# Designing a nanobody against acyl carrier protein

The target is acyl carrier protein from Bacteroidota: MSYIETKVKAIMMDKLGVEEHALDRKASFRNDLGVDSLDMIETIMELEKEFSITIPDEAAEKLTTVGSVIDYIVAQKN

The starting nanobody, numbered sequentially along its chain, is: QVQLVESGGGLVQVGGSLRLSCVVSGSTSFTGSIGWYRQAPGKRREMVADILYAGITFYAGSVKGRFTISRDNAKKTSYLQMNNVKPEDTGVYYCRLFTGDDYWGQGTQVTVSS

This is the structural model for those sequences.
């Protein structure tokens, strides 16, 4: 598990109240993890702080799975 | 532009305690994670402890329960409290700031003597 992936999952566990083994890359926040929009907003805000990035609302709307969040952050830091 | 300066290293007896500090300066908001790595002679640099901006911590198994990492975001500083030190804790300790970009300090020597 990459350094970025490890930190993203730790933030998700903290902000979303989920266990690490539930955070499969294909897991849907809405359909698989039952995450509401407020929890997701708070998670995105923490990720922005951790990685010193800005995630525009348009991009955030497309971040529907655990893997999509990880991939987005990796792409922003390249 | 971003500088990390470690301090607090030195000679410490087995079973003793030492506190390392890393001050971060330059053009940074001190977001991201800050961590401590060490390198013993003839060995690879290894992670010792890491702390995220929100305070979530990670420790190497060899130091868990003995070392405590903390950060003071207002002072842009990380601390590593080393308790009950062992000879295998000897090495150069490096501070790392990771925001997606990597910044490293110059290192501070810790030597554990019997």
């Amino acid at each position: 598990m990459s350094y970025i992936e490890t930190k993203v999952k730790a933030i998700m566990m903290d902000k979303l109240g989920v266990e690490e083994h539930a955070l499969d890359r294909k897991a849907s926040f809405r359909n698989d993890l039952g995450v509401d929009s407020l929890d997701m907003i708070e998670t995105i805000m923490e990720l922005e702080k951790e990685f010193s990035i800005t995630i525009p609302d348009e991009a955030a709307e497309k971040l529907t799975t655990v893997g999509s969040v990880i991939d987005y952050i990796v792409a922003q830091k390249n | 532009q971003v500088q990390l300066v470690e301090s607090g290293g030195g000679l410490v007896q087995v079973g003793g305690s030492l506190r390392l500090s890393c001050v971060v300066s330059g053009s940074t908001s001190f977001t991201g994670s800050i961590g401590w790595y060490r390198q013993a002679p003839g060995k690879r640099r290894e992670m010792v402890a890491d702390i995220l901006y929100a305070g979530i911590t990670f420790y190497a198994g060899s130091v868990k329960g003995r070392f405590t990492i903390s950060r003071d975001n207002a002072k842009k500083t990380s601390y590593l409290q080393m308790n009950n030190v062992k000879p295998e804790d000897t090495g150069v300790y490096y501070c790392r700031l990771f925001t997606g970009d990597d910044y490293w300090g110059q290192g501070t020597q810790v030597t554990v003597s019997s």

All structures here are predicted, and every binding outcome is computed from them rather than measured.

## L52I

Replacing L52 in the nanobody's CDR2 with isoleucine leaves predicted affinity essentially unchanged. Leucine lies against target K7 and E50, and isoleucine keeps both while also reaching target I11. Elsewhere, binder S33 gains a hydrogen bond to target E50, but binder I56 loses its contact with target I11. The two isomers appear to fill the space about equally well, and the starting design remains the incumbent.

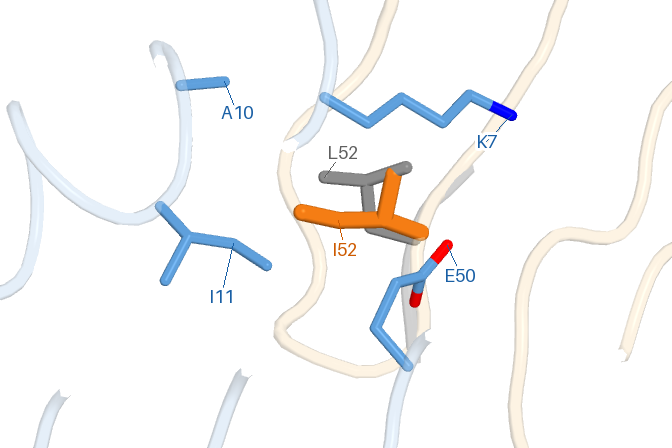
Binder L52I, with the old side chain in gray, the new one in orange, and target K7, A10, I11 and E50 in blue. Here and below, any dashes link polar atoms that lie close in one sampled model; the text goes by what most predictions agree on, which may be fewer bonds.

## D101Y

D101Y, in CDR3, makes no appreciable difference to predicted binding. The aspartate only grazes target K77, and the tyrosine finds no lasting partner. This position seems too peripheral for either a charge or an aromatic ring to matter much, and D101 stays.

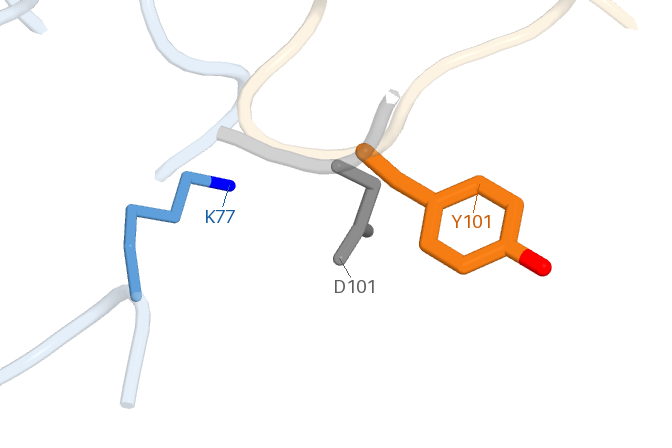
Binder D101Y, shown with target K77.

## G32S

The CDR1 replacement G32S is predicted to destabilize the complex severely. Glycine forms a main-chain hydrogen bond with the backbone of target K49, whereas the serine variant cannot be placed reliably on the target. Such a close approach of two backbones may leave no room for a side chain, or may need a conformation that glycine adopts most easily. The incumbent keeps G32.

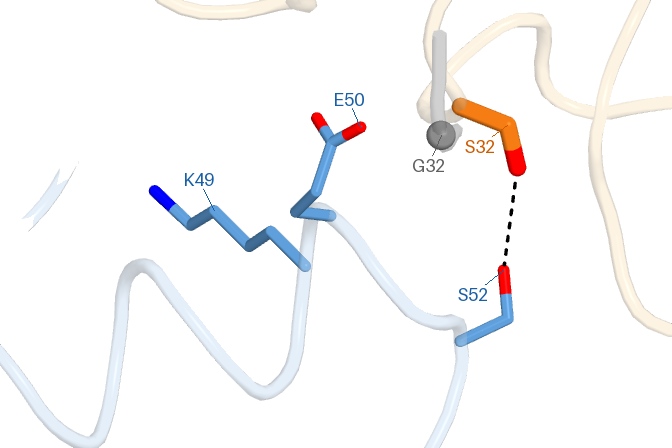
Binder G32S, shown with target K49, E50 and S52.

## G100Q

G100Q, in CDR3, is predicted to improve binding. Glycine makes only glancing contact with target K77, while glutamine rests against S52 in a target loop. The neighboring binder residue T99 also gains a hydrogen bond to that serine. The benefit plausibly comes from seating this stretch of CDR3 more closely against the loop, and the variant becomes the incumbent.

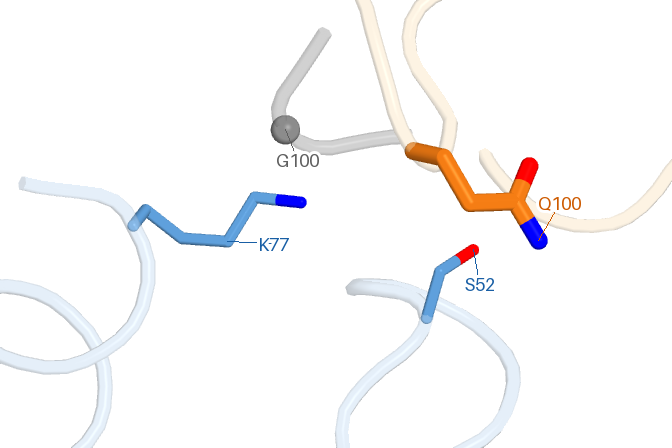
Binder G100Q with target S52 and K77, the old binder superimposed on the new pose.

## G32L

With G32L in CDR1, predicted affinity decreases sharply. In the incumbent, the glycine lightly brushes target K49 and E50; with leucine, no dependable binding arrangement emerges. A small polar side chain and a larger nonpolar one have now had the same effect, which points to a need for glycine's size or backbone freedom. The replacement is discarded.

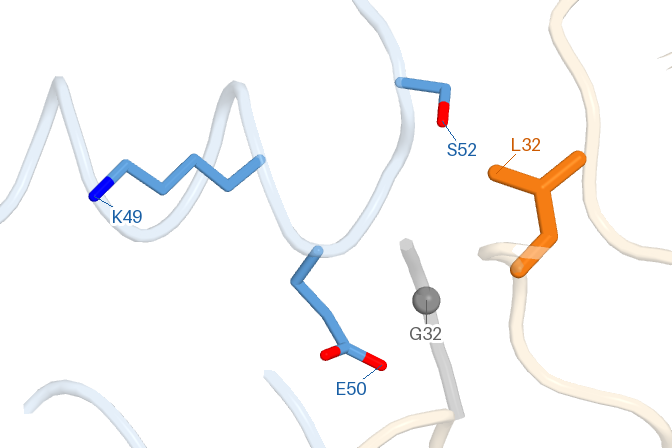
Binder G32L, shown with target K49, E50 and S52.

## F98L

The CDR3 variant F98L is a better predicted binder. Phenylalanine contacts target Y3, I4, F51 and K77, whereas leucine merely skims target K7 and E50. Binder T31 and T99 also lose their hydrogen bonds to target S52.

In exchange, hydrogen bonds appear between the backbones of binder G32 and target K49, between binder S33 and target E50, and between the backbone of binder A54 and target E46. Removing the ring may let CDR1 and CDR2 settle against this target helix, so a residue's own contacts can be a poor guide to its value. L98 joins Q100 in the incumbent.

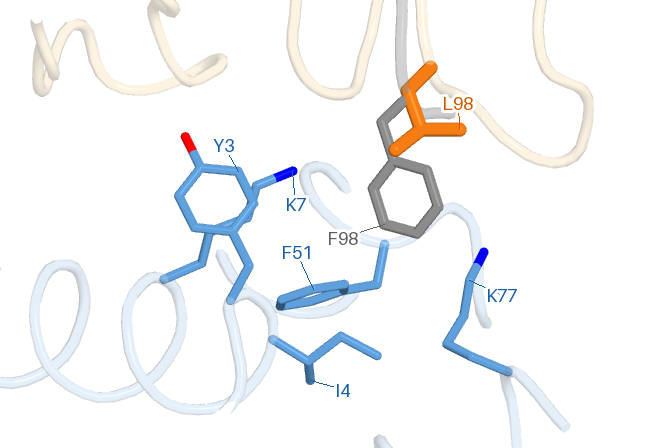
Binder F98L, shown with target Y3, I4, K7, F51 and K77.

## S33Q

S33Q, in CDR1, is predicted to impair binding greatly. Serine hydrogen-bonds to target K7 and E50, with a further backbone hydrogen bond to E50. Glutamine can also donate and accept hydrogen bonds, yet its variant has no well-defined position on the target. Its longer side chain probably overshoots partners that a short hydroxyl group reaches neatly. S33 is retained.

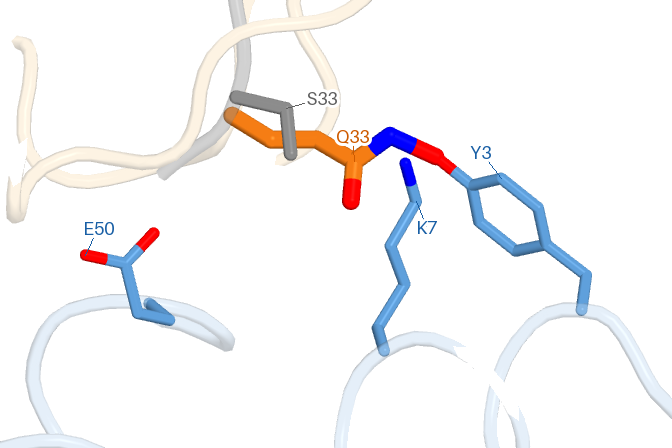
Binder S33Q, shown with target Y3, K7 and E50.

## F58L

The modelled interaction gets weaker with F58L in CDR2. Phenylalanine lies across target Y3 and T6, but leucine reaches only Y3, and a hydrogen bond from binder S33 to target E50 also disappears. Leucine preserves the nonpolar character but apparently covers this helical surface less well than a broad, flat ring. The incumbent is unchanged.

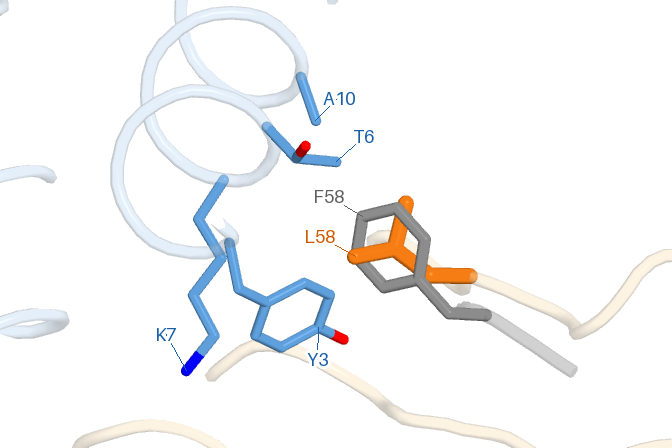
Binder F58L, shown with target Y3, T6, K7 and A10.

## F58N

F58N, at the same CDR2 position, gives a much poorer predicted binder. The ring that covers target Y3 and T6 gives way to a small polar amide, and the resulting model is too uncertain for contacts to be assigned. The order of phenylalanine, then leucine, then asparagine suggests that both size and hydrophobicity count here. F58 stays.

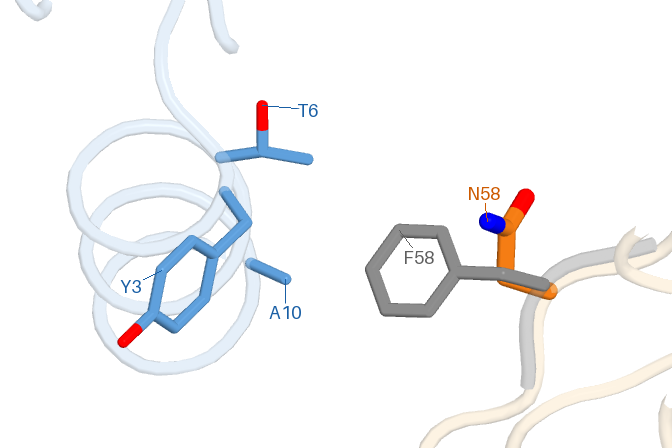
Binder F58N, shown with target Y3, T6 and A10.

## L52P

Predicted affinity falls steeply with L52P in CDR2. The incumbent's leucine nestles among target K7, I11 and E50, while the proline variant finds no convincing placement. Proline has less reach, lacks a backbone NH and restricts the chain, so it may both remove packing and distort the start of the loop. Leucine is kept.

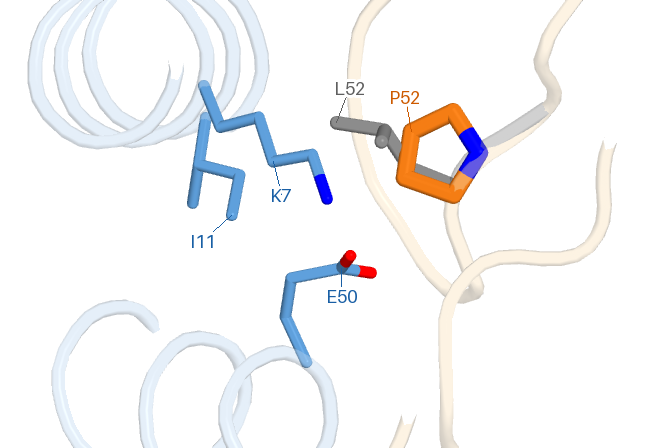
Binder L52P with target K7, I11 and E50, the variant superimposed on the earlier design's pose.

## I56Y

I56Y, also in CDR2, is predicted to destabilize the complex markedly. Isoleucine sits against target A10, I11 and D14, which share one face of a helix. With tyrosine, the nanobody's position on the target becomes uncertain. A likely explanation is that the long aromatic side chain cannot fit where a compact aliphatic one does. The incumbent stands.

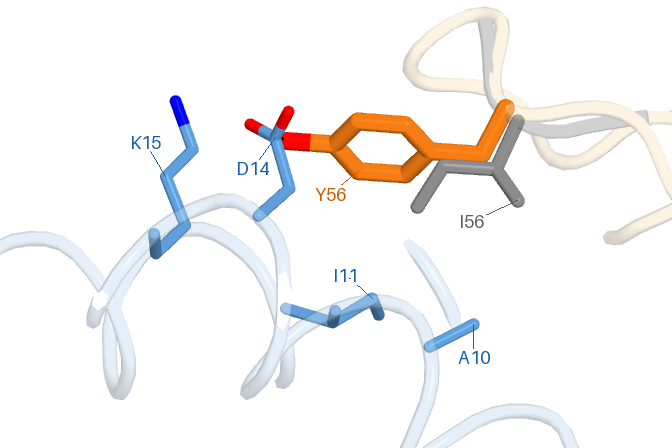
Binder I56Y, shown with target A10, I11, D14 and K15.

## I56P

With I56P, the modelled interaction becomes far weaker. Isoleucine's fit against target A10, I11 and D14 has no trustworthy counterpart in the variant. Although proline is compact and nonpolar, its ring folds back onto the main chain, so it probably fails to reach the same surface and may bend CDR2. I56 remains.

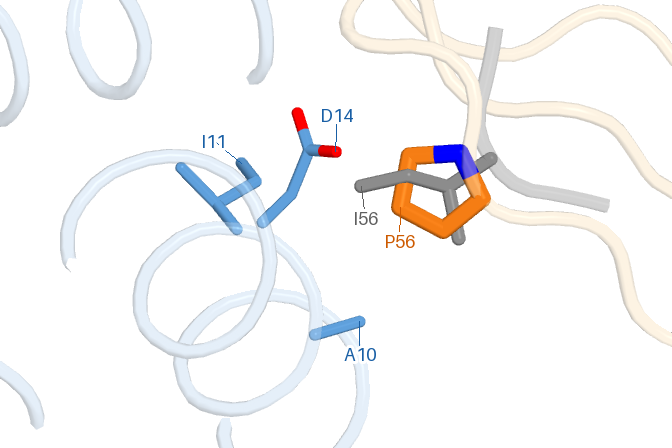
Binder I56P, shown with target A10, I11 and D14.

## L98E

L98E, in CDR3, is predicted to stabilize the complex. Leucine has only marginal contact with target K7 and E50, whereas glutamate forms a salt bridge with K7. Binder T99 also recovers its hydrogen bond to target S52. An underused nonpolar side chain thus gives way to one that complements the lysine's positive charge, which plausibly explains the gain. The new incumbent carries E98 and Q100.

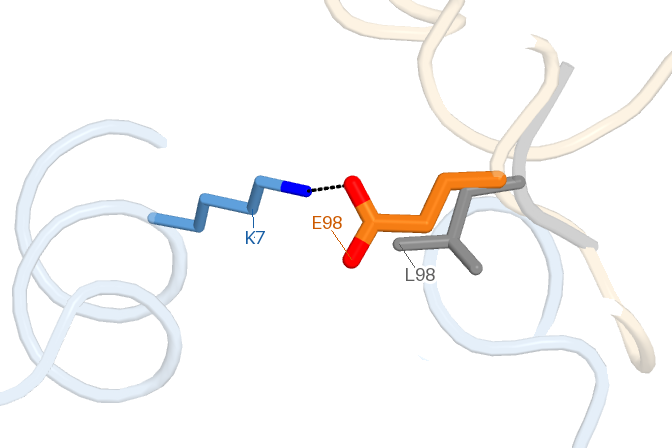
Binder L98E, shown with target K7.

## Q100G

Q100G restores the original CDR3 glycine and leaves predicted binding about level. Glutamine leans on target S52, and glycine engages the same residue through a backbone hydrogen bond. That bond may compensate for the missing side chain. Glutamine's earlier advantage, seen when the binder still had F98, therefore seems to depend on its surroundings. The incumbent keeps Q100.

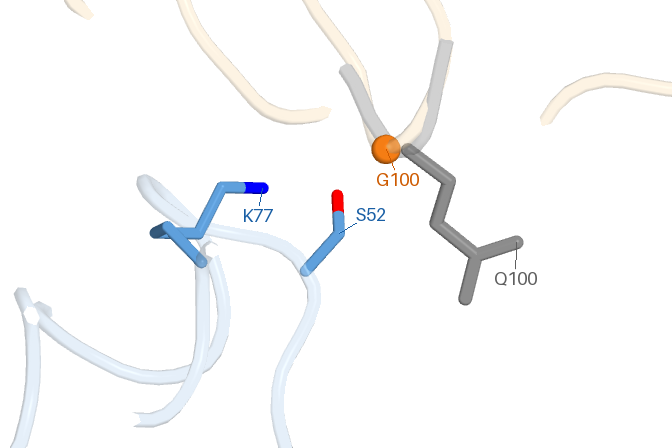
Binder Q100G, shown with target S52 and K77.

## L52Y

The CDR2 variant L52Y is a far poorer predicted binder. Tyrosine keeps leucine's contacts with target K7 and E50 but loses I11. Binder A54 and F58 no longer rest against target E46 and Y3, respectively, and binder T99 gives up its hydrogen bond to target S52.

CDR3 makes new contacts: E98 meets target Y3, T99 forms a backbone hydrogen bond to target K77, and Q100 hydrogen-bonds to the backbone of target S52. The pattern suggests that the bulky ring shifts the interface, at a cost to CDR2 that these gains do not repay. The variant is set aside.

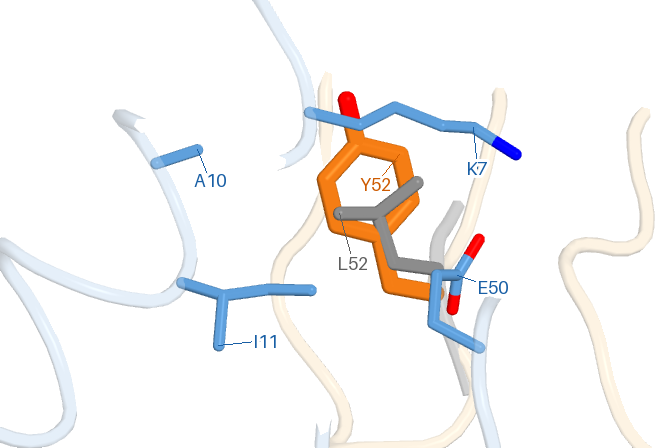
Binder L52Y, shown with target K7, A10, I11 and E50.

## L52S

L52S is predicted to impair binding severely. Leucine offers a nonpolar surface to target K7, I11 and E50, and with serine in its place no credible complex is modelled. Lysine and glutamate have hydrocarbon stems beneath their charged tips, and serine is probably too small and polar to pack against them or against target I11. The binder retains L52.

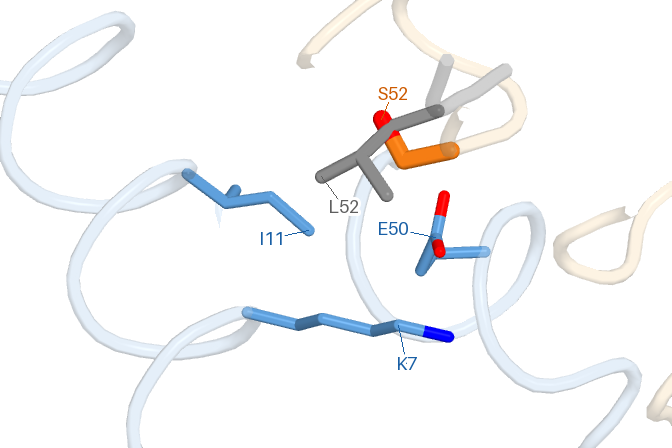
Binder L52S, shown with target K7, I11 and E50.

## I56V

Predicted affinity decreases with I56V in CDR2. Isoleucine spans target A10, I11 and D14, while valine touches only D14. Valine keeps the branched shape but is one carbon smaller, apparently enough to put the nonpolar part of the patch out of reach. The loss is milder than with tyrosine or proline, but I56 stays.

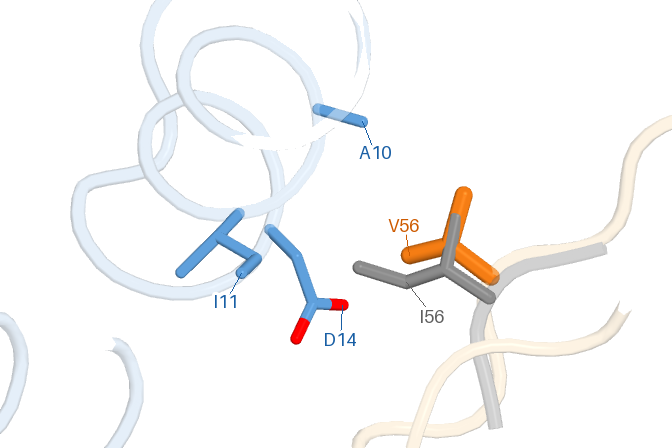
Binder I56V, shown with target A10, I11 and D14.

## S33P

S33P, in CDR1, makes the modelled interaction much weaker. Serine ties into target K7 and E50 through hydrogen bonds, including a backbone bond to E50, and the proline variant settles into no reliable orientation. Proline has neither a hydroxyl nor a backbone NH, so it presumably cannot sustain this network. The incumbent keeps serine.

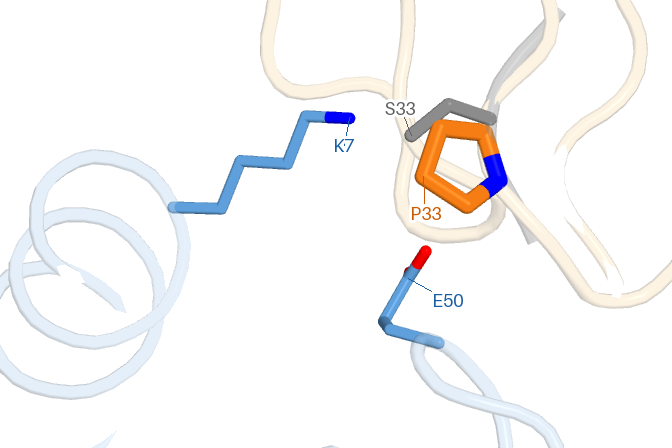
Binder S33P, shown with target K7 and E50.

## The design carrying F98E and G100Q

The best design overall differs from the start by G100Q and by F98E, reached by way of leucine. It is a far better predicted binder than the starting nanobody, and its interface is modelled with confidence.

Its sequence is: QVQLVESGGGLVQVGGSLRLSCVVSGSTSFTGSIGWYRQAPGKRREMVADILYAGITFYAGSVKGRFTISRDNAKKTSYLQMNNVKPEDTGVYYCRLETQDDYWGQGTQVTVSS

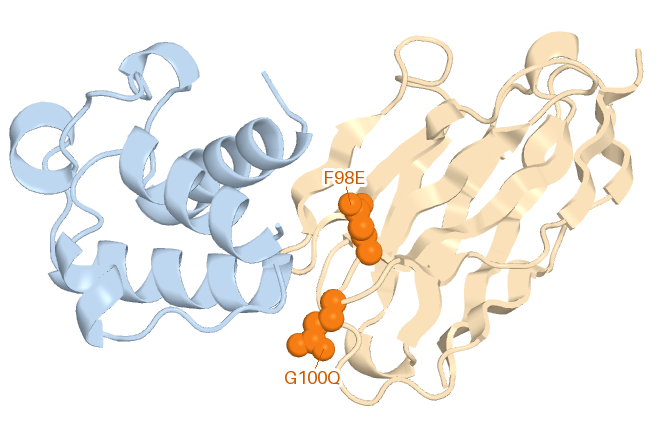
The whole final complex, with the target in pale blue, the binder in pale orange and the side chains that differ from the start as orange spheres.

## What this target wants from a binder

The predictions favor small residues in CDR1 where it meets the target helix bearing K49 and E50. Binder G32 allows a backbone hydrogen bond with target K49, and binder S33 links target K7 and E50. Adding a side chain at position 32, or putting glutamine or proline at 33, carries a large predicted cost.

In CDR2, they favor closely fitted hydrophobic side chains: leucine or isoleucine at 52 against target K7, I11 and E50, isoleucine at 56 against target A10, I11 and D14, and phenylalanine at 58 over target Y3 and T6. They disfavor tyrosine or proline at 52 and 56, small polar residues at 52 and 58, and even conservative trimming at 56 and 58. Binder T31, D50, Y53, A54 and T99 also contact the target, but no replacement tests their preferences.

In CDR3, the predictions favor glutamate at 98, paired with target K7, over leucine and especially over phenylalanine. Binder positions 99 and 100 engage target S52, with glutamine and glycine serving about equally at 100 once E98 is present. Position 101 shows no preference between aspartate and tyrosine.